A tryptophan lay in one of the two helices that framed the binding site on the target, a DUF2384 domain-containing protein from Pseudomonadota. Between those helices ran a loop bearing a methionine and a phenylalanine. A minibinder of 64 residues was edited against this surface, each trial starting from the running best. All structures and outcomes described here were computed, from predicted models assessed at the interface, and none was measured.

Target sequence: MKREQQAGVLVSFARSGVMAHDAVMKGVPGRALTSIWESARGTLPADSILKAIGVSARTAHRIKTEPDKPLDARTTDGIYRLESVRALAKEVLGTAVAANEWLNTEAMGLEFRKPIDLVSTSPGAEAVKTLLQRMKYGVYA

Starting binder sequence: MRSREGLIEFFKKLIRENKVLPMAEFELRKLLREAIESGGEDDPEDREFRRQIRRLIRMVRERL

## Trial 1: p.Phe26Ala

Phe26, in the binder's second helix, rested against target Arg134 and Met135. Per the model, binding after p.Phe26Ala moved sharply downward relative to the starting design, which remained the running best. Alanine lost both partners and touched target Tyr140 instead. A methyl group probably could not replace a ring that had covered the methionine and the arginine's hydrocarbon stem.

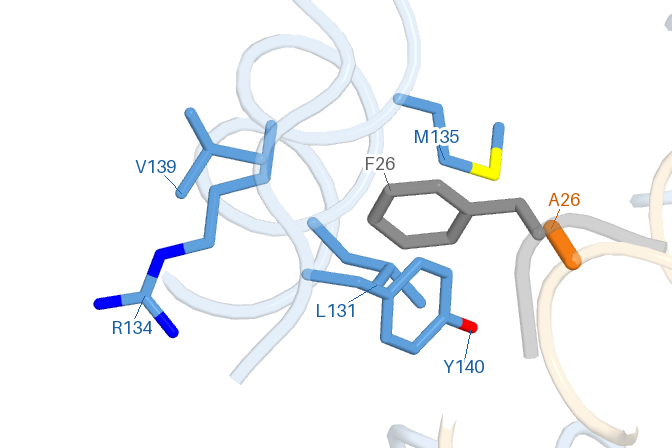
The p.Phe26Ala edit near target Arg134, Met135 and Tyr140, with the old side chain gray, the new one orange and target residues blue. Here and below, any dashes link polar atoms that lie close in one sampled model; a bond that most other predictions lack is treated as absent in the text.

## Trial 2: p.Lys30Glu

Lys30, one turn further along that helix, had no lasting contact with the target. The p.Lys30Glu substitution enhanced predicted affinity and was carried forward. Glu30 formed a salt bridge with target Arg134. The gain likely came from placing a negative charge beside the arginine, where a positive one had been.

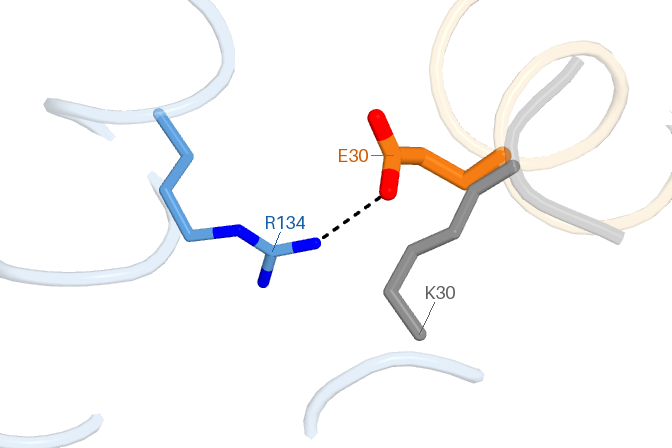
The p.Lys30Glu edit beside target Arg134.

## Trial 3: p.Phe11Pro + p.Val20Ala + p.Pro22Lys

Phe11, in the binder's first helix, lay against target Met108; Val20, in the connecting loop, met target Glu101 and Trp102; and Pro22, early in the second helix, grazed target Met135. Introducing these edits greatly lowered predicted affinity, and they were discarded.

The binder shifted. Pro11 lost hold of the target, Ala20 only brushed its former partners, and Lys22 reached target Leu93 and hydrogen-bonded to the backbone of Val92. Other contacts rearranged, and binder Glu27 lost its hydrogen bond to target Gly109. Proline tends to disrupt a helix, making p.Phe11Pro a plausible cause, but the trial did not isolate it.

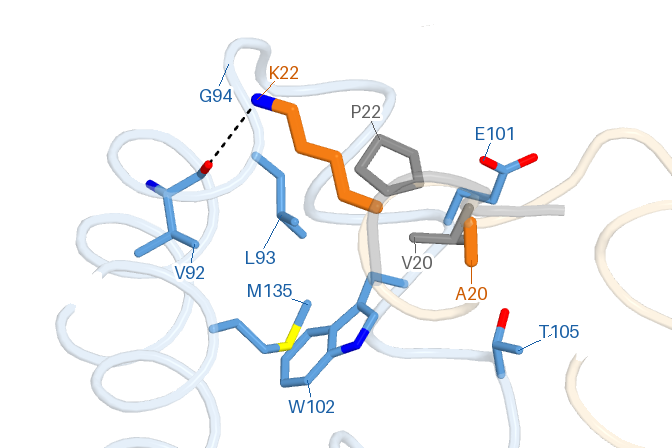
The p.Val20Ala and p.Pro22Lys edits among target Val92, Leu93, Glu101, Trp102 and Met135.

## Trial 4: p.Glu27Asp

Glu27, in the binder's second helix, lay against target Ala107 and Met108 and hydrogen-bonded to the backbone of Met108 and Gly109. Modelled binding after p.Glu27Asp moved downward, so glutamate stayed. Asp27 still touched Met108 but lost Ala107 and the hydrogen bonds, while binder Val20 picked up target Thr105. With the same charge and one methylene fewer, aspartate was apparently too short to reach the loop's backbone.

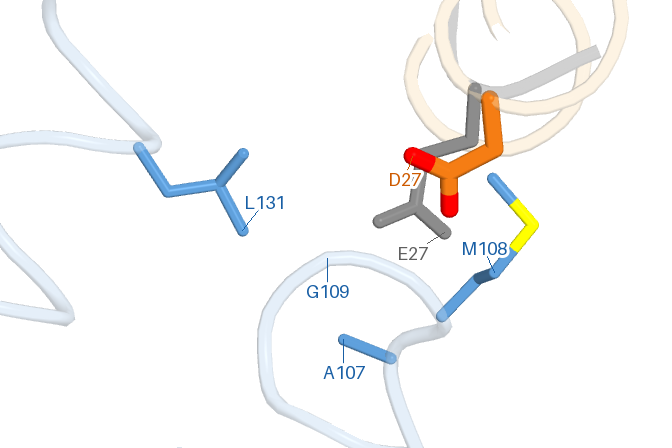
The p.Glu27Asp edit beside target Ala107, Met108 and Gly109.

## Trial 5: p.Arg2Gln + p.Phe26Leu + p.Leu31Ile

Arg2, near the binder's amino terminus, formed a salt bridge with target Glu106 and touched Phe112. In the second helix, Phe26 covered target Arg134 and Met135, and Leu31 met target Met108. The three substitutions greatly reduced predicted affinity and were dropped. The model could not place this variant reliably, so no new contacts could be read. Losing a charge, losing a ring and altering a side chain's branching might each have contributed.

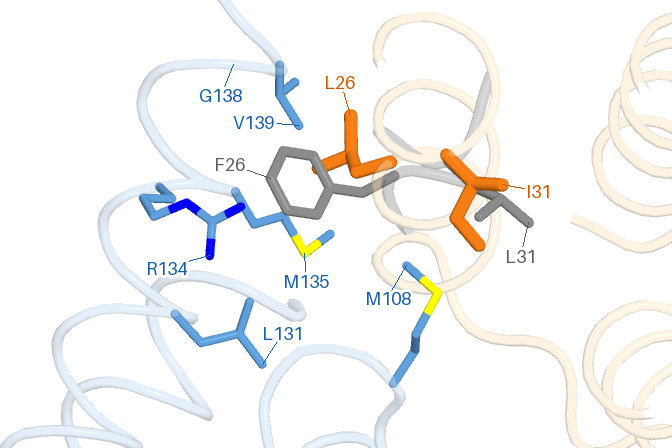
The p.Phe26Leu and p.Leu31Ile edits near target Met108, Arg134 and Met135, with the variant laid onto the earlier design's pose.

## Trial 6: p.Leu14Gln

Leu14, in the binder's first helix, only skimmed target Thr105. Introducing p.Leu14Gln kept predicted affinity about level, and the running best stood. Gln14 hydrogen-bonded to the backbone of target Glu106, and binder Phe10 gained contact with target Met108. A hydrogen bond at an interface's edge often merely replaces one with water, which may explain the lack of benefit.

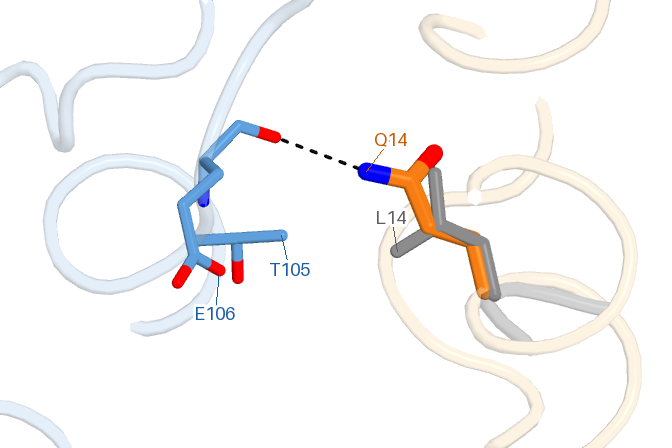
The p.Leu14Gln edit beside target Thr105 and Glu106.

## Trial 7: p.Arg2Tyr + p.Leu7Ala + p.Glu27Ile

Binder Arg2 paired with target Glu106 and, along with Leu7 of the first helix, touched target Phe112. Binder Glu27 held the target loop from Ala107 to Gly109. Per the model, binding after these edits fell steeply, and they were not kept.

The binder adopted a different pose, near the target's amino terminus. Tyr2 met target Gly8 and Val11, Ala7 grazed that valine, and Ile27 lay against target Leu10 and Val11. Removing several attachments to the loop at once probably left too little to favor the original site.

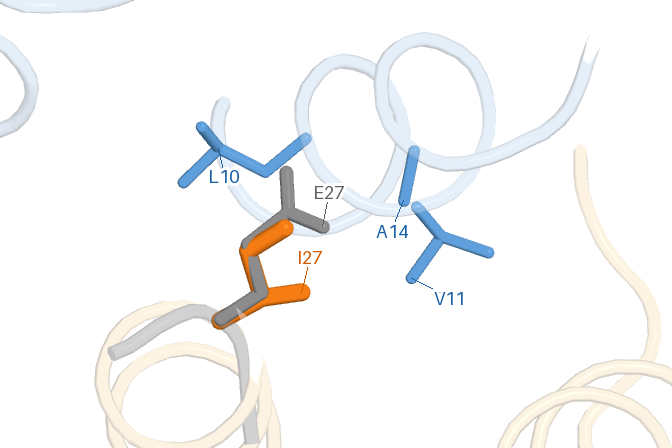
The p.Glu27Ile edit near target Leu10, Val11 and Ala14, with the old binder laid onto the new pose.

## Trial 8: p.Phe11Trp + p.Val20Ala + p.Met23Leu

Binder Phe11 touched target Met108, and binder Val20 touched target Glu101 and Trp102. Met23, in the binder's second helix, nestled among target Trp102, Leu131 and Met135. Together the substitutions greatly reduced predicted affinity and were set aside. Trp11 retained Met108, Ala20 retained only Trp102, and Leu23 no longer reached Leu131. Leucine's shorter reach or tryptophan's bulk could have spoiled the fit, although neither was tested alone.

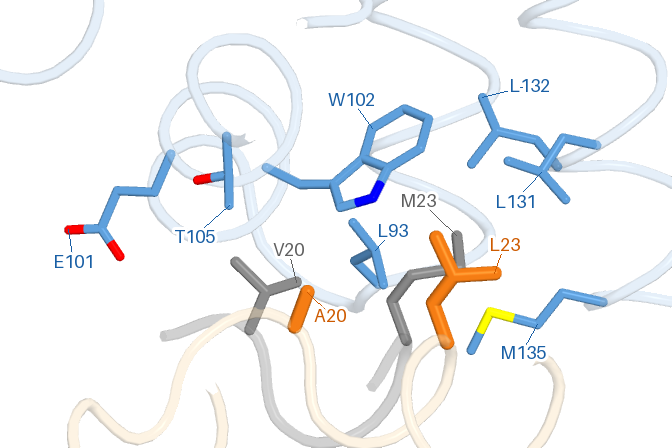
The p.Met23Leu and p.Val20Ala edits among target Glu101, Trp102, Leu131 and Met135.

## Trial 9: p.Leu31Phe

Leu31, in the binder's second helix, sat against target Met108. Introducing p.Leu31Phe lowered predicted affinity by a large margin, and leucine was retained. Phe31 touched the same methionine, so the contacts did not explain the loss. The rigid ring may have been too bulky for the space.

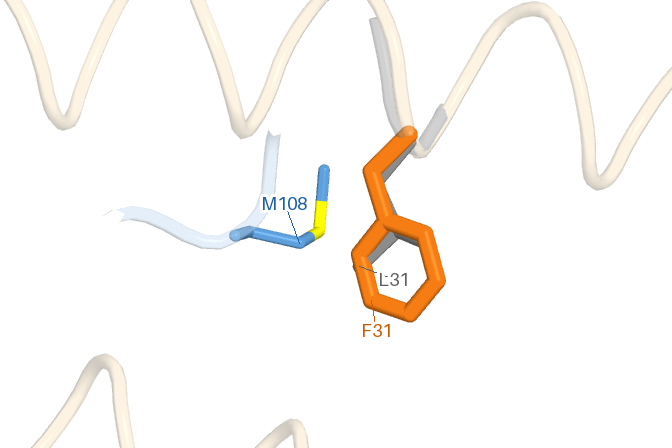
The p.Leu31Phe edit beside target Met108.

## Trial 10: p.Pro22Lys

Binder Pro22 made only glancing contact with target Met135. Computed binding after p.Pro22Lys moved neither up nor down to any clear degree, and the edit was not adopted. Lys22 lay against target Leu93, and binder Val20 gained target Thr105. The position seemed tolerant, suggesting that the loss in trial 3 arose from the other edits or from their combination.

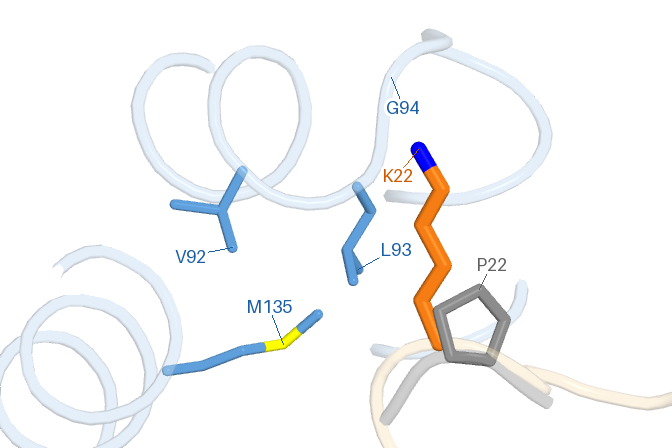
The p.Pro22Lys edit near target Val92, Leu93 and Met135.

## Trial 11: p.Met23Ile

Binder Met23 occupied the hydrophobic patch formed by target Trp102, Leu131 and Met135. The p.Met23Ile substitution greatly reduced predicted affinity, so methionine stayed. Ile23 kept Trp102 and Met135 but exchanged Leu131 for Leu93. Leucine had also missed Leu131 in trial 8, which suggested that the patch needed methionine's long, flexible, unbranched chain as well as its hydrophobicity.

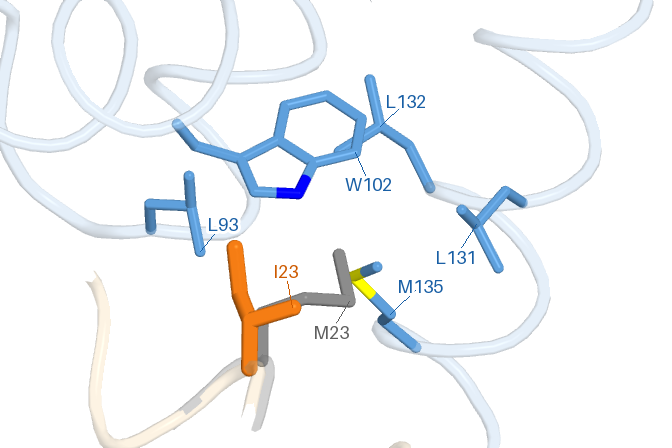
The p.Met23Ile edit among target Leu93, Trp102, Leu131 and Met135.

## Trial 12: p.Lys19Asn

Lys19, in the binder's connecting loop, brushed target Glu101 and Thr105. Introducing p.Lys19Asn left predicted affinity essentially unchanged, and the running best stood. Asn19 brushed only Thr105. The lysine had formed no salt bridge with the glutamate, so there was probably little to lose.

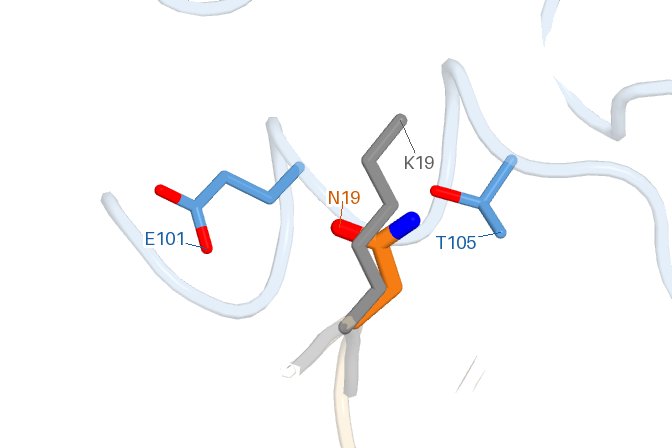
The p.Lys19Asn edit near target Glu101 and Thr105.

## Trial 13: p.Val20Lys

Binder Val20 rested on target Glu101 and Trp102. Per the model, binding after p.Val20Lys moved downward, and the edit was discarded. Lys20 made no persistent contact with the target, despite the nearby glutamate. A long, charged side chain was presumably ill suited to the space beside the tryptophan.

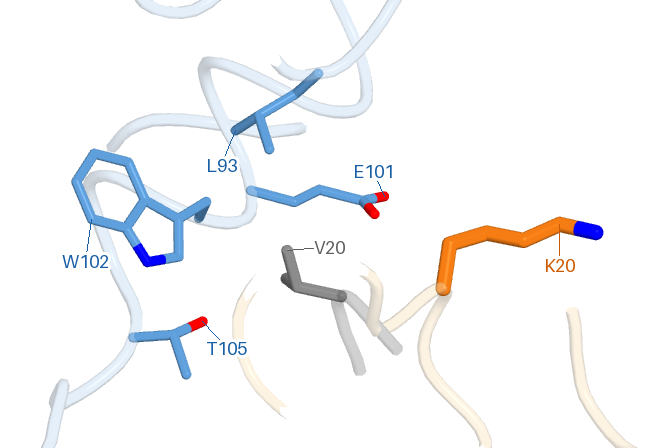
The p.Val20Lys edit near target Glu101, Trp102 and Thr105.

## Trial 14: p.Glu30Asp

Binder Glu30 formed the salt bridge with target Arg134. The p.Glu30Asp substitution was roughly neutral with respect to predicted affinity, and glutamate remained. Asp30 kept the bridge, touched target Tyr140 and Ala141, and hydrogen-bonded to the latter's backbone, while binder Val20 gained target Thr105. Charge appeared to matter more than length here, unlike at binder position 27, perhaps because an arginine side chain can adjust more readily than a backbone.

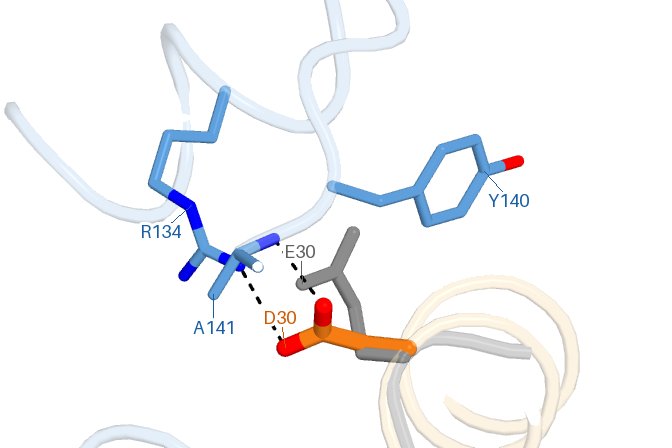
The p.Glu30Asp edit among target Arg134, Tyr140 and Ala141.

## Trial 15: p.Met23Asp + p.Glu27Ile + p.Glu30Ala

Along the binder's second helix, Met23 filled the patch at target Trp102, Glu27 bonded to the backbone of target Met108 and Gly109, and Glu30 paired with target Arg134. Introducing these edits lowered predicted affinity drastically, and none was kept. No dependable placement emerged. The variant put a charge at a hydrophobic position and removed both carboxylates; each change was plausibly harmful, but their shares could not be separated.

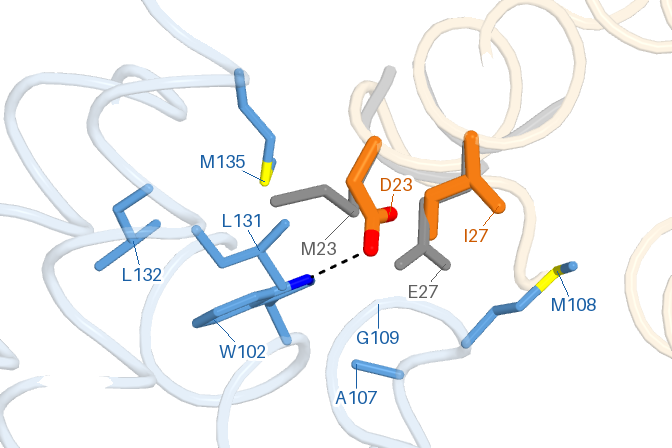
The p.Met23Asp and p.Glu27Ile edits near target Trp102, Met108, Gly109, Leu131 and Met135.

## Trial 16: p.Leu7Met

Leu7, in the binder's first helix, leaned on target Phe112. Modelled binding after p.Leu7Met stayed about where it had been, and leucine was retained. Met7 lightly touched target Met108 and Phe112, and binder Val20 gained target Thr105. Another hydrophobic side chain of similar size seemed to serve about as well.

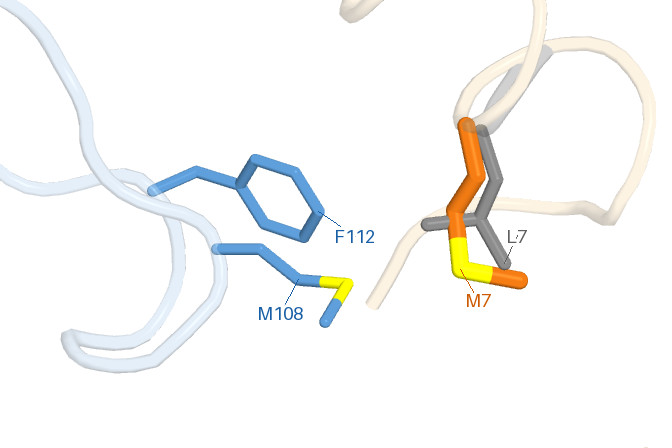
The p.Leu7Met edit beside target Met108 and Phe112.

## Trial 17: p.Val20Ser

Val20, in the binder's loop, still lay against target Glu101 and Trp102. The p.Val20Ser substitution enhanced predicted affinity, and this variant became the running best. Ser20 kept only the contact with Trp102 and made no new hydrogen bond to the target, so the contacts did not account for the gain. A smaller residue may have let the loop settle more comfortably, which would also fit the result with lysine.

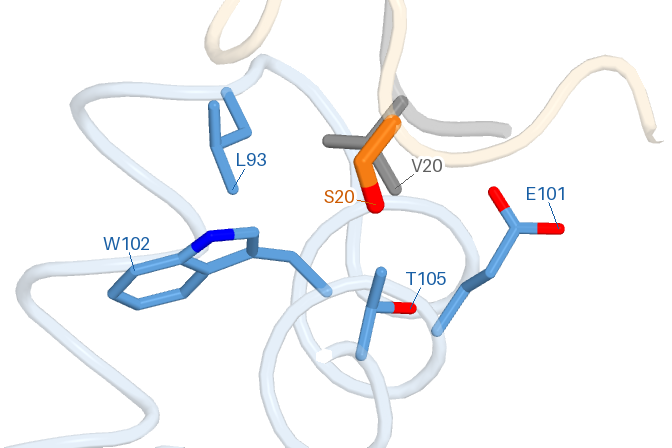
The p.Val20Ser edit near target Glu101, Trp102 and Thr105.

## Trial 18: p.Arg2Lys + p.Ser20Ala + p.Glu37Arg

In the running best, binder Arg2 touched target Phe112 but no longer showed its salt bridge. Binder Ser20 touched target Trp102, and Glu37, further along the second helix, had no regular partner on the target. Introducing the three edits raised predicted affinity, and all were carried forward.

Lys2 kept Phe112, and Arg37 remained out of steady contact. Ala20 lay against target Trp102 and Thr105, and its backbone hydrogen-bonded to target Glu101. Closer seating of the loop was a plausible explanation, though no edit could be credited alone. Alanine's presence here also suggested that it had not by itself caused the losses in trials 3 and 8.

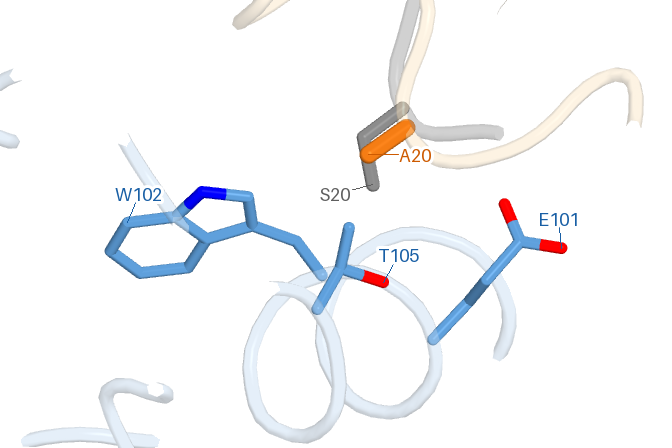
The p.Ser20Ala edit among target Glu101, Trp102 and Thr105.

## Trial 19: p.Leu7Met + p.Phe10Asn + p.Glu27Leu

In the binder's first helix, Leu7 touched target Met108 and Phe112, and Phe10 covered target Glu106, Ala107 and Phe112. Binder Glu27 retained its hydrogen bonds to the target loop's backbone. Per the model, binding after these edits moved far downward, and the running best stood. The variant could not be positioned with confidence. Since p.Leu7Met alone had been neutral in an earlier design, the likelier causes were the loss of the ring, the carboxylate or both.

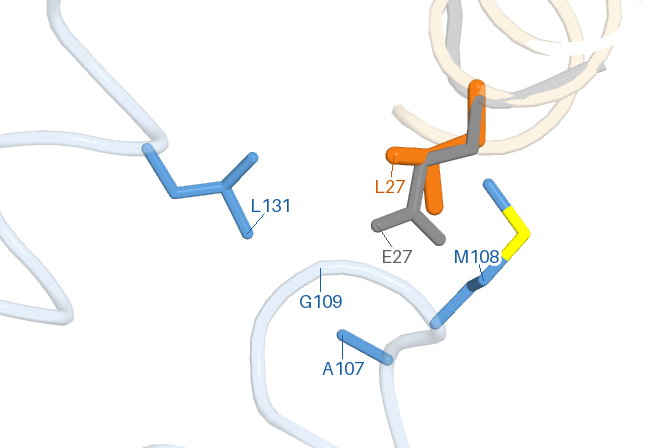
The p.Glu27Leu edit near target Ala107, Met108 and Gly109, with the variant laid onto the earlier design's pose.

## The final design

The best design overall came from trial 18 and differed from the start by p.Arg2Lys + p.Val20Ala + p.Lys30Glu + p.Glu37Arg. Its predicted binding was far better than that of the starting design, and its interface was modelled with confidence.

Final binder sequence: MKSREGLIEFFKKLIRENKALPMAEFELRELLREAIRSGGEDDPEDREFRRQIRRLIRMVRERL

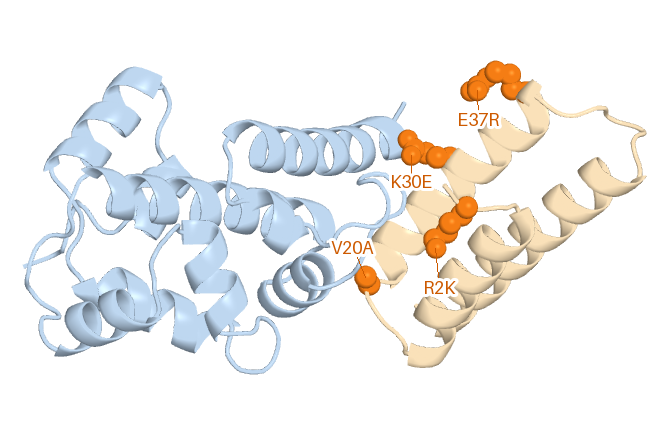
The whole final complex, with the target pale blue, the binder pale orange and the side chains that differ from the start shown as orange spheres.

The predictions favored a binder whose second helix carried the core of the interface. That meant methionine at position 23 to span target Trp102, Leu131 and Met135, and phenylalanine at 26 to cover target Arg134 and Met135. It also meant glutamate at 27, long enough to reach the backbone of target Met108 and Gly109, either acidic residue at 30 to pair with target Arg134, and leucine at 31 against target Met108.

On the first helix, hydrophobic Leu7, Phe10 and Phe11 covered the target loop around Met108 and Phe112, although the phenylalanines were never edited alone. In the binder's own loop, the predictions favored a small residue, serine or alanine, at position 20 beside target Trp102. Binder positions 7, 14, 19 and 22 tolerated the single edits tried, and extra contacts there brought no predicted gain.

The changes to avoid, according to the models, were lysine at binder position 20, a branched side chain at 23, loss of the ring at 26, shortening or removal of the acid at 27, a positive charge at 30 and an aromatic ring at 31.